# Substitutions in a minibinder against FixJ

The target was the LuxR-family two-component response regulator FixJ from Pseudomonadota.

Target sequence: MSNQAKQIIFVVDDDADVRDSLKWLLESVDLNVTVFETAQRFLDGCPENAQGCILMDVRMPGMSGLSAQNQLAERRIYMPLIMISGHADVDMAVSAMTQGALTFLQKPFSDQALIDIVQQALLQDSARCHQAELISDVRVCYANLTKRERQVFEGVVAGLANQEVADHLGINRKTVEGHRANMMTKMRAGSLSELIQMSVALGLVKSYGQH

Starting binder sequence: MSARRQRALNLFRILEQNGDLDKEALKRGYYEATGNDIDIENEEAYAQITDEEADELIEAMKEALQ

All structures and effects on binding described here were computed, and none was measured.

## 1. Position 20

Leucine in place of Asp20, in a binder loop, left predicted affinity essentially unchanged. Both side chains lay against target Val90, so exchanging a charge for a bulky nonpolar group was apparently not enough to help. The starting design remained the parent.

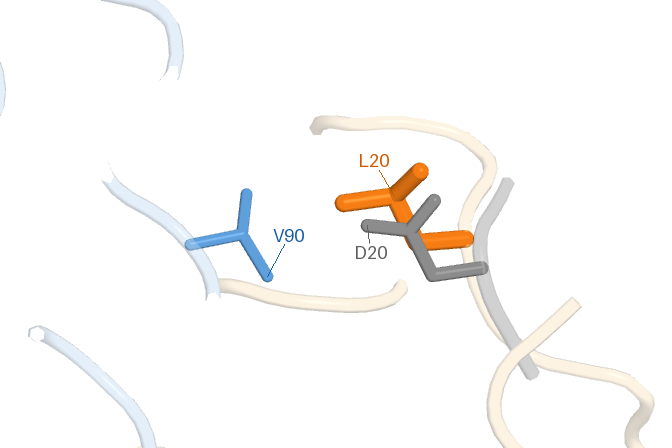
Leucine (orange) in place of Asp20 (gray), with target Val90 (blue). Only one of the repeated predictions is pictured each time, with dashes for its possible hydrogen bonds; only those that persist from model to model count as bonds in the text.

## 2. Position 62

With tyrosine in place of Lys62, in binder helix 4, the modelled interaction got weaker. Lysine had rested against target Val94, and the mutant could not be placed reliably. A rigid ring may have fitted less well than the flexible lysine chain, which was kept.

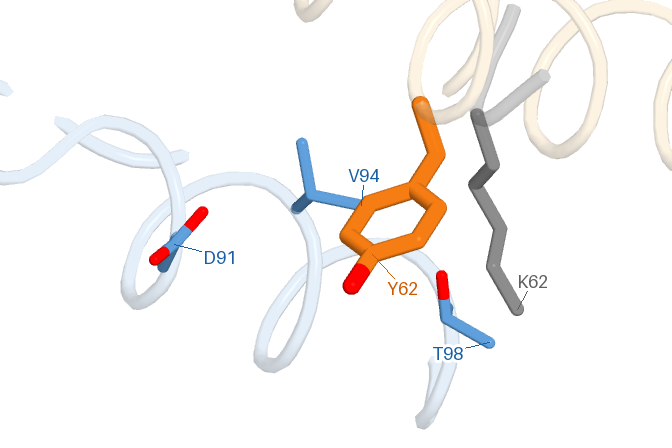
Tyrosine in place of Lys62, with target Asp91, Val94 and Thr98.

## 3. Position 14

Threonine in place of Ile14, in binder helix 1, decreased predicted affinity and was discarded. Isoleucine had contacted target Phe104. The mutant's binding mode was uncertain, but a smaller, polar side chain would plausibly cover that aromatic ring less well.

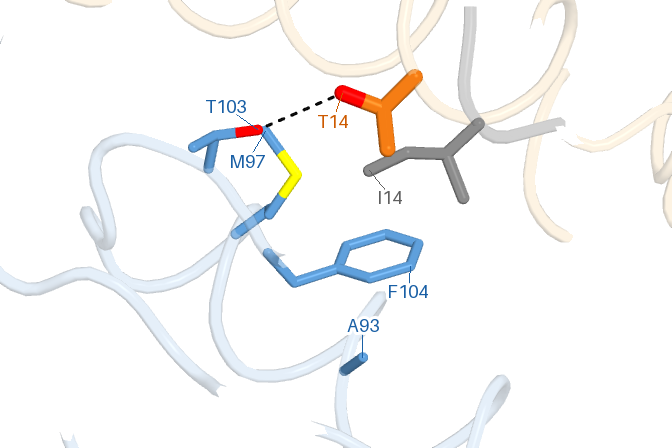
Threonine in place of Ile14, with target Ala93, Met97, Thr103 and Phe104.

## 4. Positions 7, 10 and 14

Histidine in place of Arg7, glutamine in place of Asn10 and lysine in place of Ile14 made the mutant far less likely to bind, by the model. In the parent, these helix 1 residues spanned the target from Met97 to Phe104, with Asn10 hydrogen-bonded to the backbone of target Leu102. No dependable arrangement emerged, and the loss could not be assigned to one substitution. None was kept.

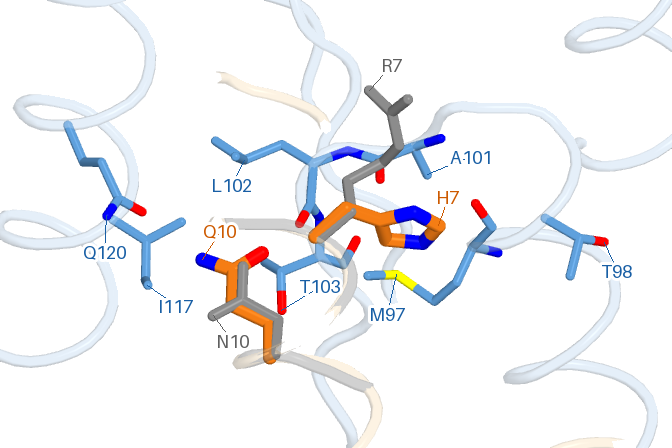
Histidine and glutamine in place of Arg7 and Asn10, overlaid on the parent's pose, with target Met97, Leu102 and Thr103.

## 5. Position 20

Alanine in place of Asp20 increased predicted affinity, and this mutant became the parent. Like aspartate and leucine, alanine touched target Val90. Because leucine had also removed the charge without benefit, the loop seemed to prefer a residue both small and nonpolar.

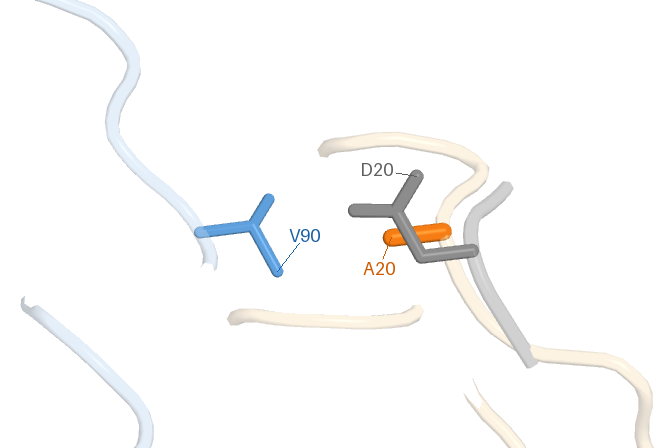
Alanine in place of Asp20, with target Val90.

## 6. Positions 7, 10 and 14

Phenylalanine in place of Arg7, tyrosine in place of Asn10 and methionine in place of Ile14 were together predicted to destabilize the complex greatly, and were dropped. The parent's Arg7 and Asn10 had hydrogen-bonded to the target backbone at Met97 and Leu102, respectively. Aromatic replacements probably could not reproduce those bonds, although the mutant's placement was uncertain and the individual effects were unresolved.

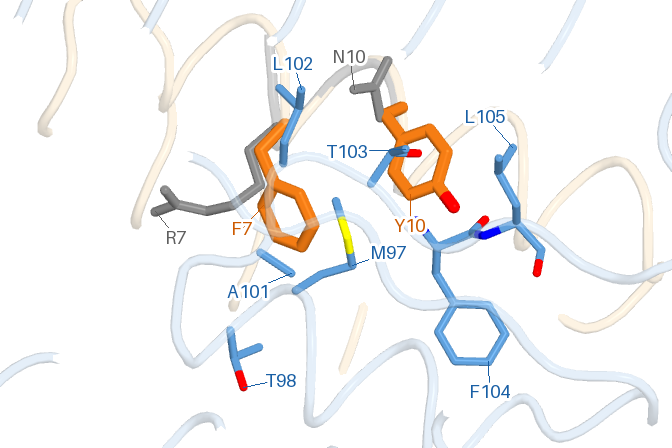
Phenylalanine and tyrosine in place of Arg7 and Asn10, overlaid on the parent's pose, with target Met97, Leu102 and Thr103.

## 7. Position 52

Aspartate in place of Glu52, in binder helix 4, made little difference to the modelled interaction. The charge was conserved, and neither side chain consistently reached the target. The parent was retained.

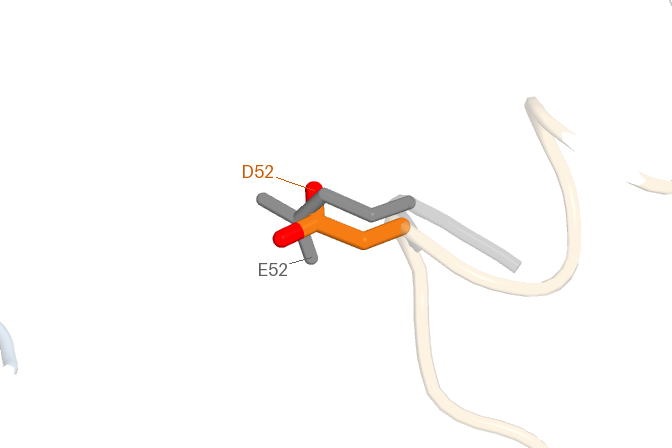
Aspartate in place of Glu52, with no target residue near enough to show.

## 8. Position 18

With leucine in place of Asn18, in binder helix 1, predicted affinity stayed about level, so the parent stood. Asparagine had only grazed target Ala88, Val90 and Gln106, whereas leucine settled against Val90. Binder Leu11 meanwhile lost contact with target Val94, which may have offset the gain.

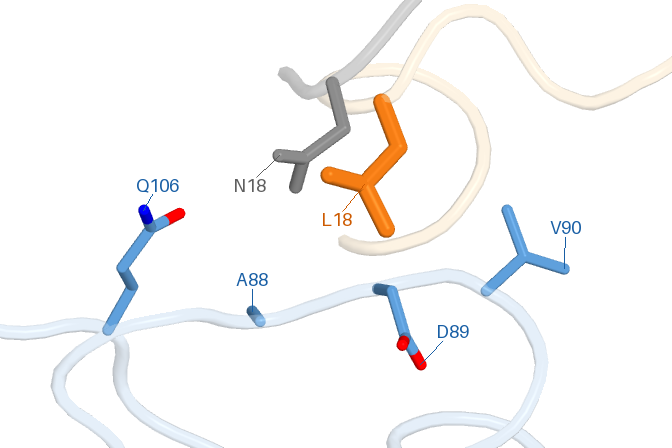
Leucine in place of Asn18, with target Ala88, Asp89, Val90 and Gln106.

## 9. Positions 31, 52 and 58

Phenylalanine in place of Tyr31, aspartate in place of Glu52 and phenylalanine in place of Ile58 strengthened the modelled interaction, and all were carried forward. Binder positions 31 (helix 2) and 52 made no lasting target contact before or after. In helix 4, Ile58 had only brushed target Thr98, but Phe58 lay against both Met97 and Thr98. The larger ring was thus the likeliest contributor, though it was not tested alone. Elsewhere, binder Arg7 lost its packing against target Met97 and Gly100 while keeping its hydrogen bond, and binder Leu11 left target Val94.

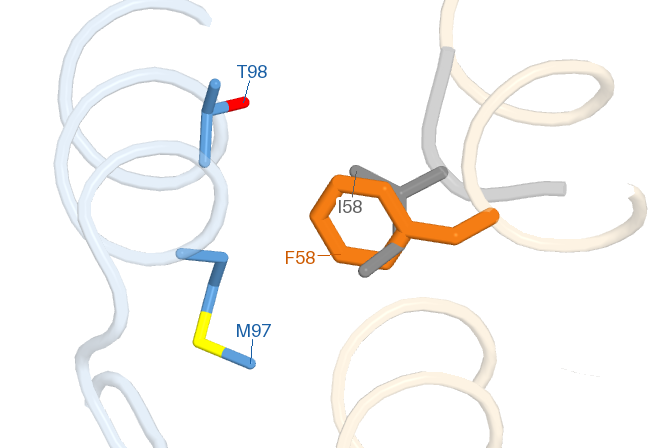
Phenylalanine in place of Ile58, with target Met97 and Thr98.

## 10. Position 10

Tyrosine in place of Asn10 sharply decreased predicted affinity and was rejected. The ring contacted target Leu102 and Thr103 but lacked asparagine's hydrogen bond to the Leu102 backbone. The bond from binder Arg7 to target Met97 also disappeared. Added bulk apparently could not replace a short amide suited to pairing with exposed backbone.

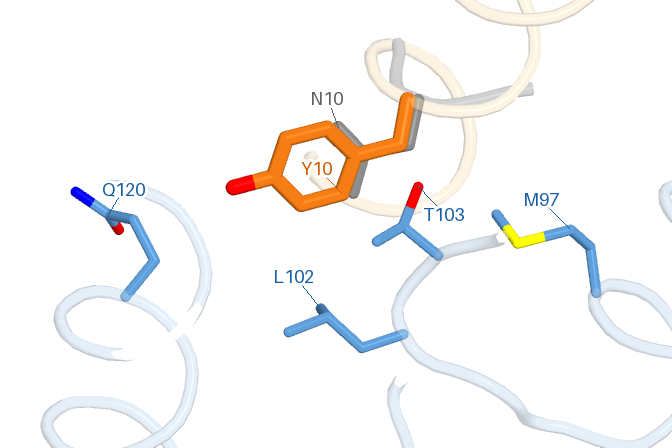
Tyrosine in place of Asn10, with target Met97, Leu102, Thr103 and Gln120.

## 11. Position 65

Methionine in place of Leu65, in the binder's terminal loop, was predicted to destabilize the complex. Both residues touched target Val94, so the contacts did not explain the difference. Leucine was kept.

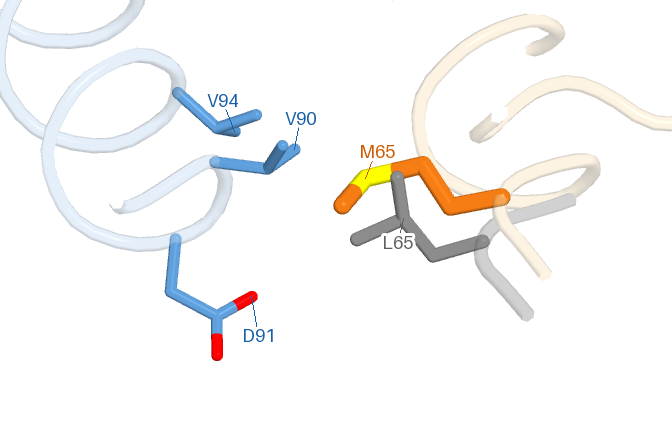
Methionine in place of Leu65, with target Val90, Asp91 and Val94.

## 12. Position 58

With alanine in place of Phe58, the modelled interaction got much weaker. The methyl group no longer engaged target Met97 or Thr98, and binder Arg7 exchanged its backbone hydrogen bond for packing against target Met97 and Gly100. A new hydrogen bond from binder Gln6 to target Gln120 did not compensate. This supported a substantial role for the ring, which was retained.

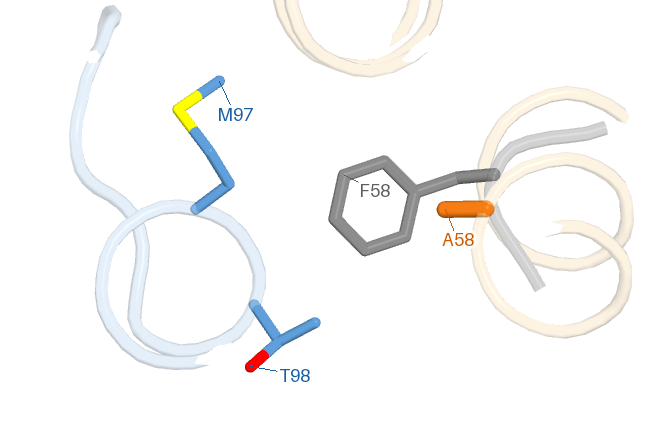
Alanine in place of Phe58, with target Met97 and Thr98.

## 13. Position 7

Alanine in place of Arg7 left the mutant less likely to bind, by the model, and was not adopted. The binder shifted, bringing Ala7 against target Thr103 and Leu11 against target Val94. Binder Arg4 took over the hydrogen bond to the target backbone at Met97 and also bonded to that of Ala101. However, binder Asn10 lost its hold on target Leu102 and Thr103, and binder Gln6 left target Gln120. Arg7 therefore appeared to help keep helix 1 in register.

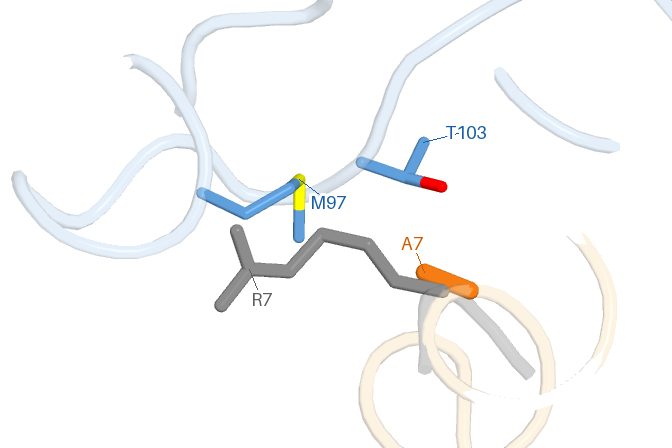
Alanine in place of Arg7, with the parent overlaid on the mutant's pose beside target Met97 and Thr103.

## 14. Position 24

Lysine in place of Glu24, in binder helix 2, had no appreciable effect on predicted affinity. Neither residue made persistent target contact, which probably explained why the charge reversal was tolerated. A hydrogen bond appeared between binder Asn18 and target Gln106 without evident benefit, and the parent stood.

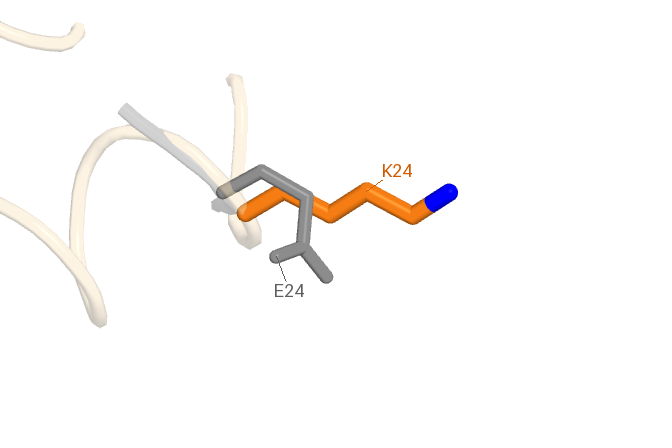
Lysine in place of Glu24, with no target residue near enough to show.

## 15. Positions 11, 20 and 62

Methionine in place of Leu11, leucine in place of Ala20 and arginine in place of Lys62 greatly weakened the modelled interaction and were discarded. Met11, in helix 1, kept target Met97 and added Val94, Leu20 stayed on target Val90, and Arg62 contacted target Thr98 instead of Val94. Binder Asn18 left target Val90 and hydrogen-bonded to Gln106. Losing the small residue at position 20 may have contributed, but no substitution was isolated.

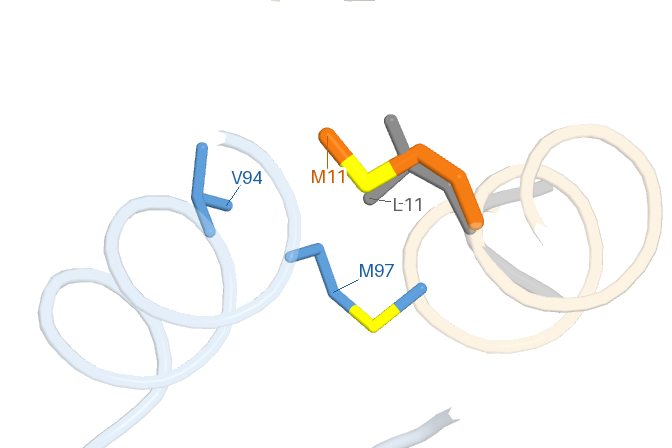
Methionine in place of Leu11, with target Val94 and Met97.

## 16. Position 18

Leucine in place of Asn18, now in the parent from mutant 9, was predicted to stabilize the complex and was kept. Both side chains touched target Val90, but leucine offered it a nonpolar partner, and binder Leu65 also gained contact with that valine. The contact between binder Leu11 and target Val94, lost in mutant 8, was already absent here, which may explain the different outcome.

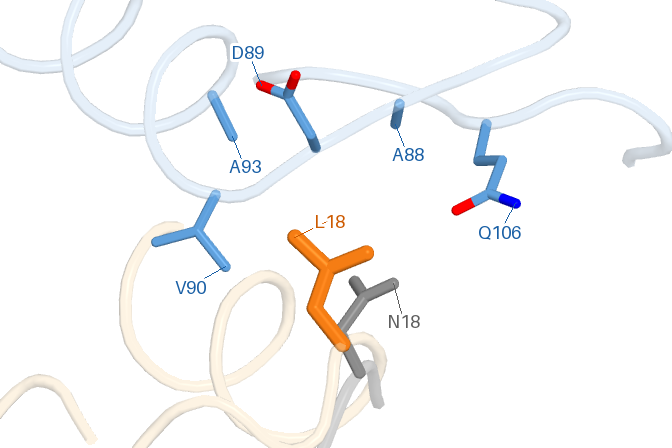
Leucine in place of Asn18, with target Ala88, Val90, Ala93 and Gln106.

## Final design and target preferences

Mutant 16 was the best design, with predicted affinity far above that of the starting binder. It carried the new residues Leu18, Ala20, Phe31, Asp52 and Phe58.

Final binder sequence: MSARRQRALNLFRILEQLGALDKEALKRGYFEATGNDIDIENEEAYAQITDDEADELFEAMKEALQ

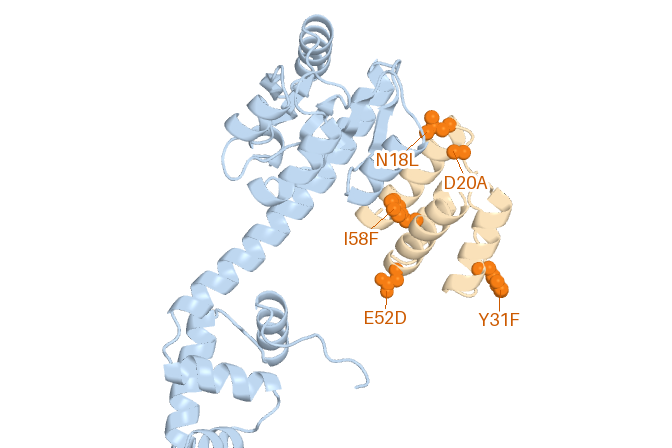
The final complex, with the target pale blue, the binder pale orange and side chains differing from the start as orange spheres.

The predictions favored a binder that combined hydrogen bonds to the target backbone with nonpolar coverage of the adjoining surface. Binder Arg7 and Asn10 supplied those bonds, at target Met97 and Leu102. Binder Leu11, Ile14 and the aromatic Phe58 gathered around target Met97, with Ile14 also covering target Phe104. Binder Leu18, the small Ala20 and Leu65 met target Val90, although Leu18 helped only in the later background, and the flexible Lys62 lay against target Val94.

The predictions disfavored alanine at binder position 7 or 58, tyrosine at 10 or 62, threonine at 14 and methionine at 65, as well as both joint replacements of positions 7, 10 and 14. Single substitutions away from the interface, at 24 and 52, offered no predicted gain.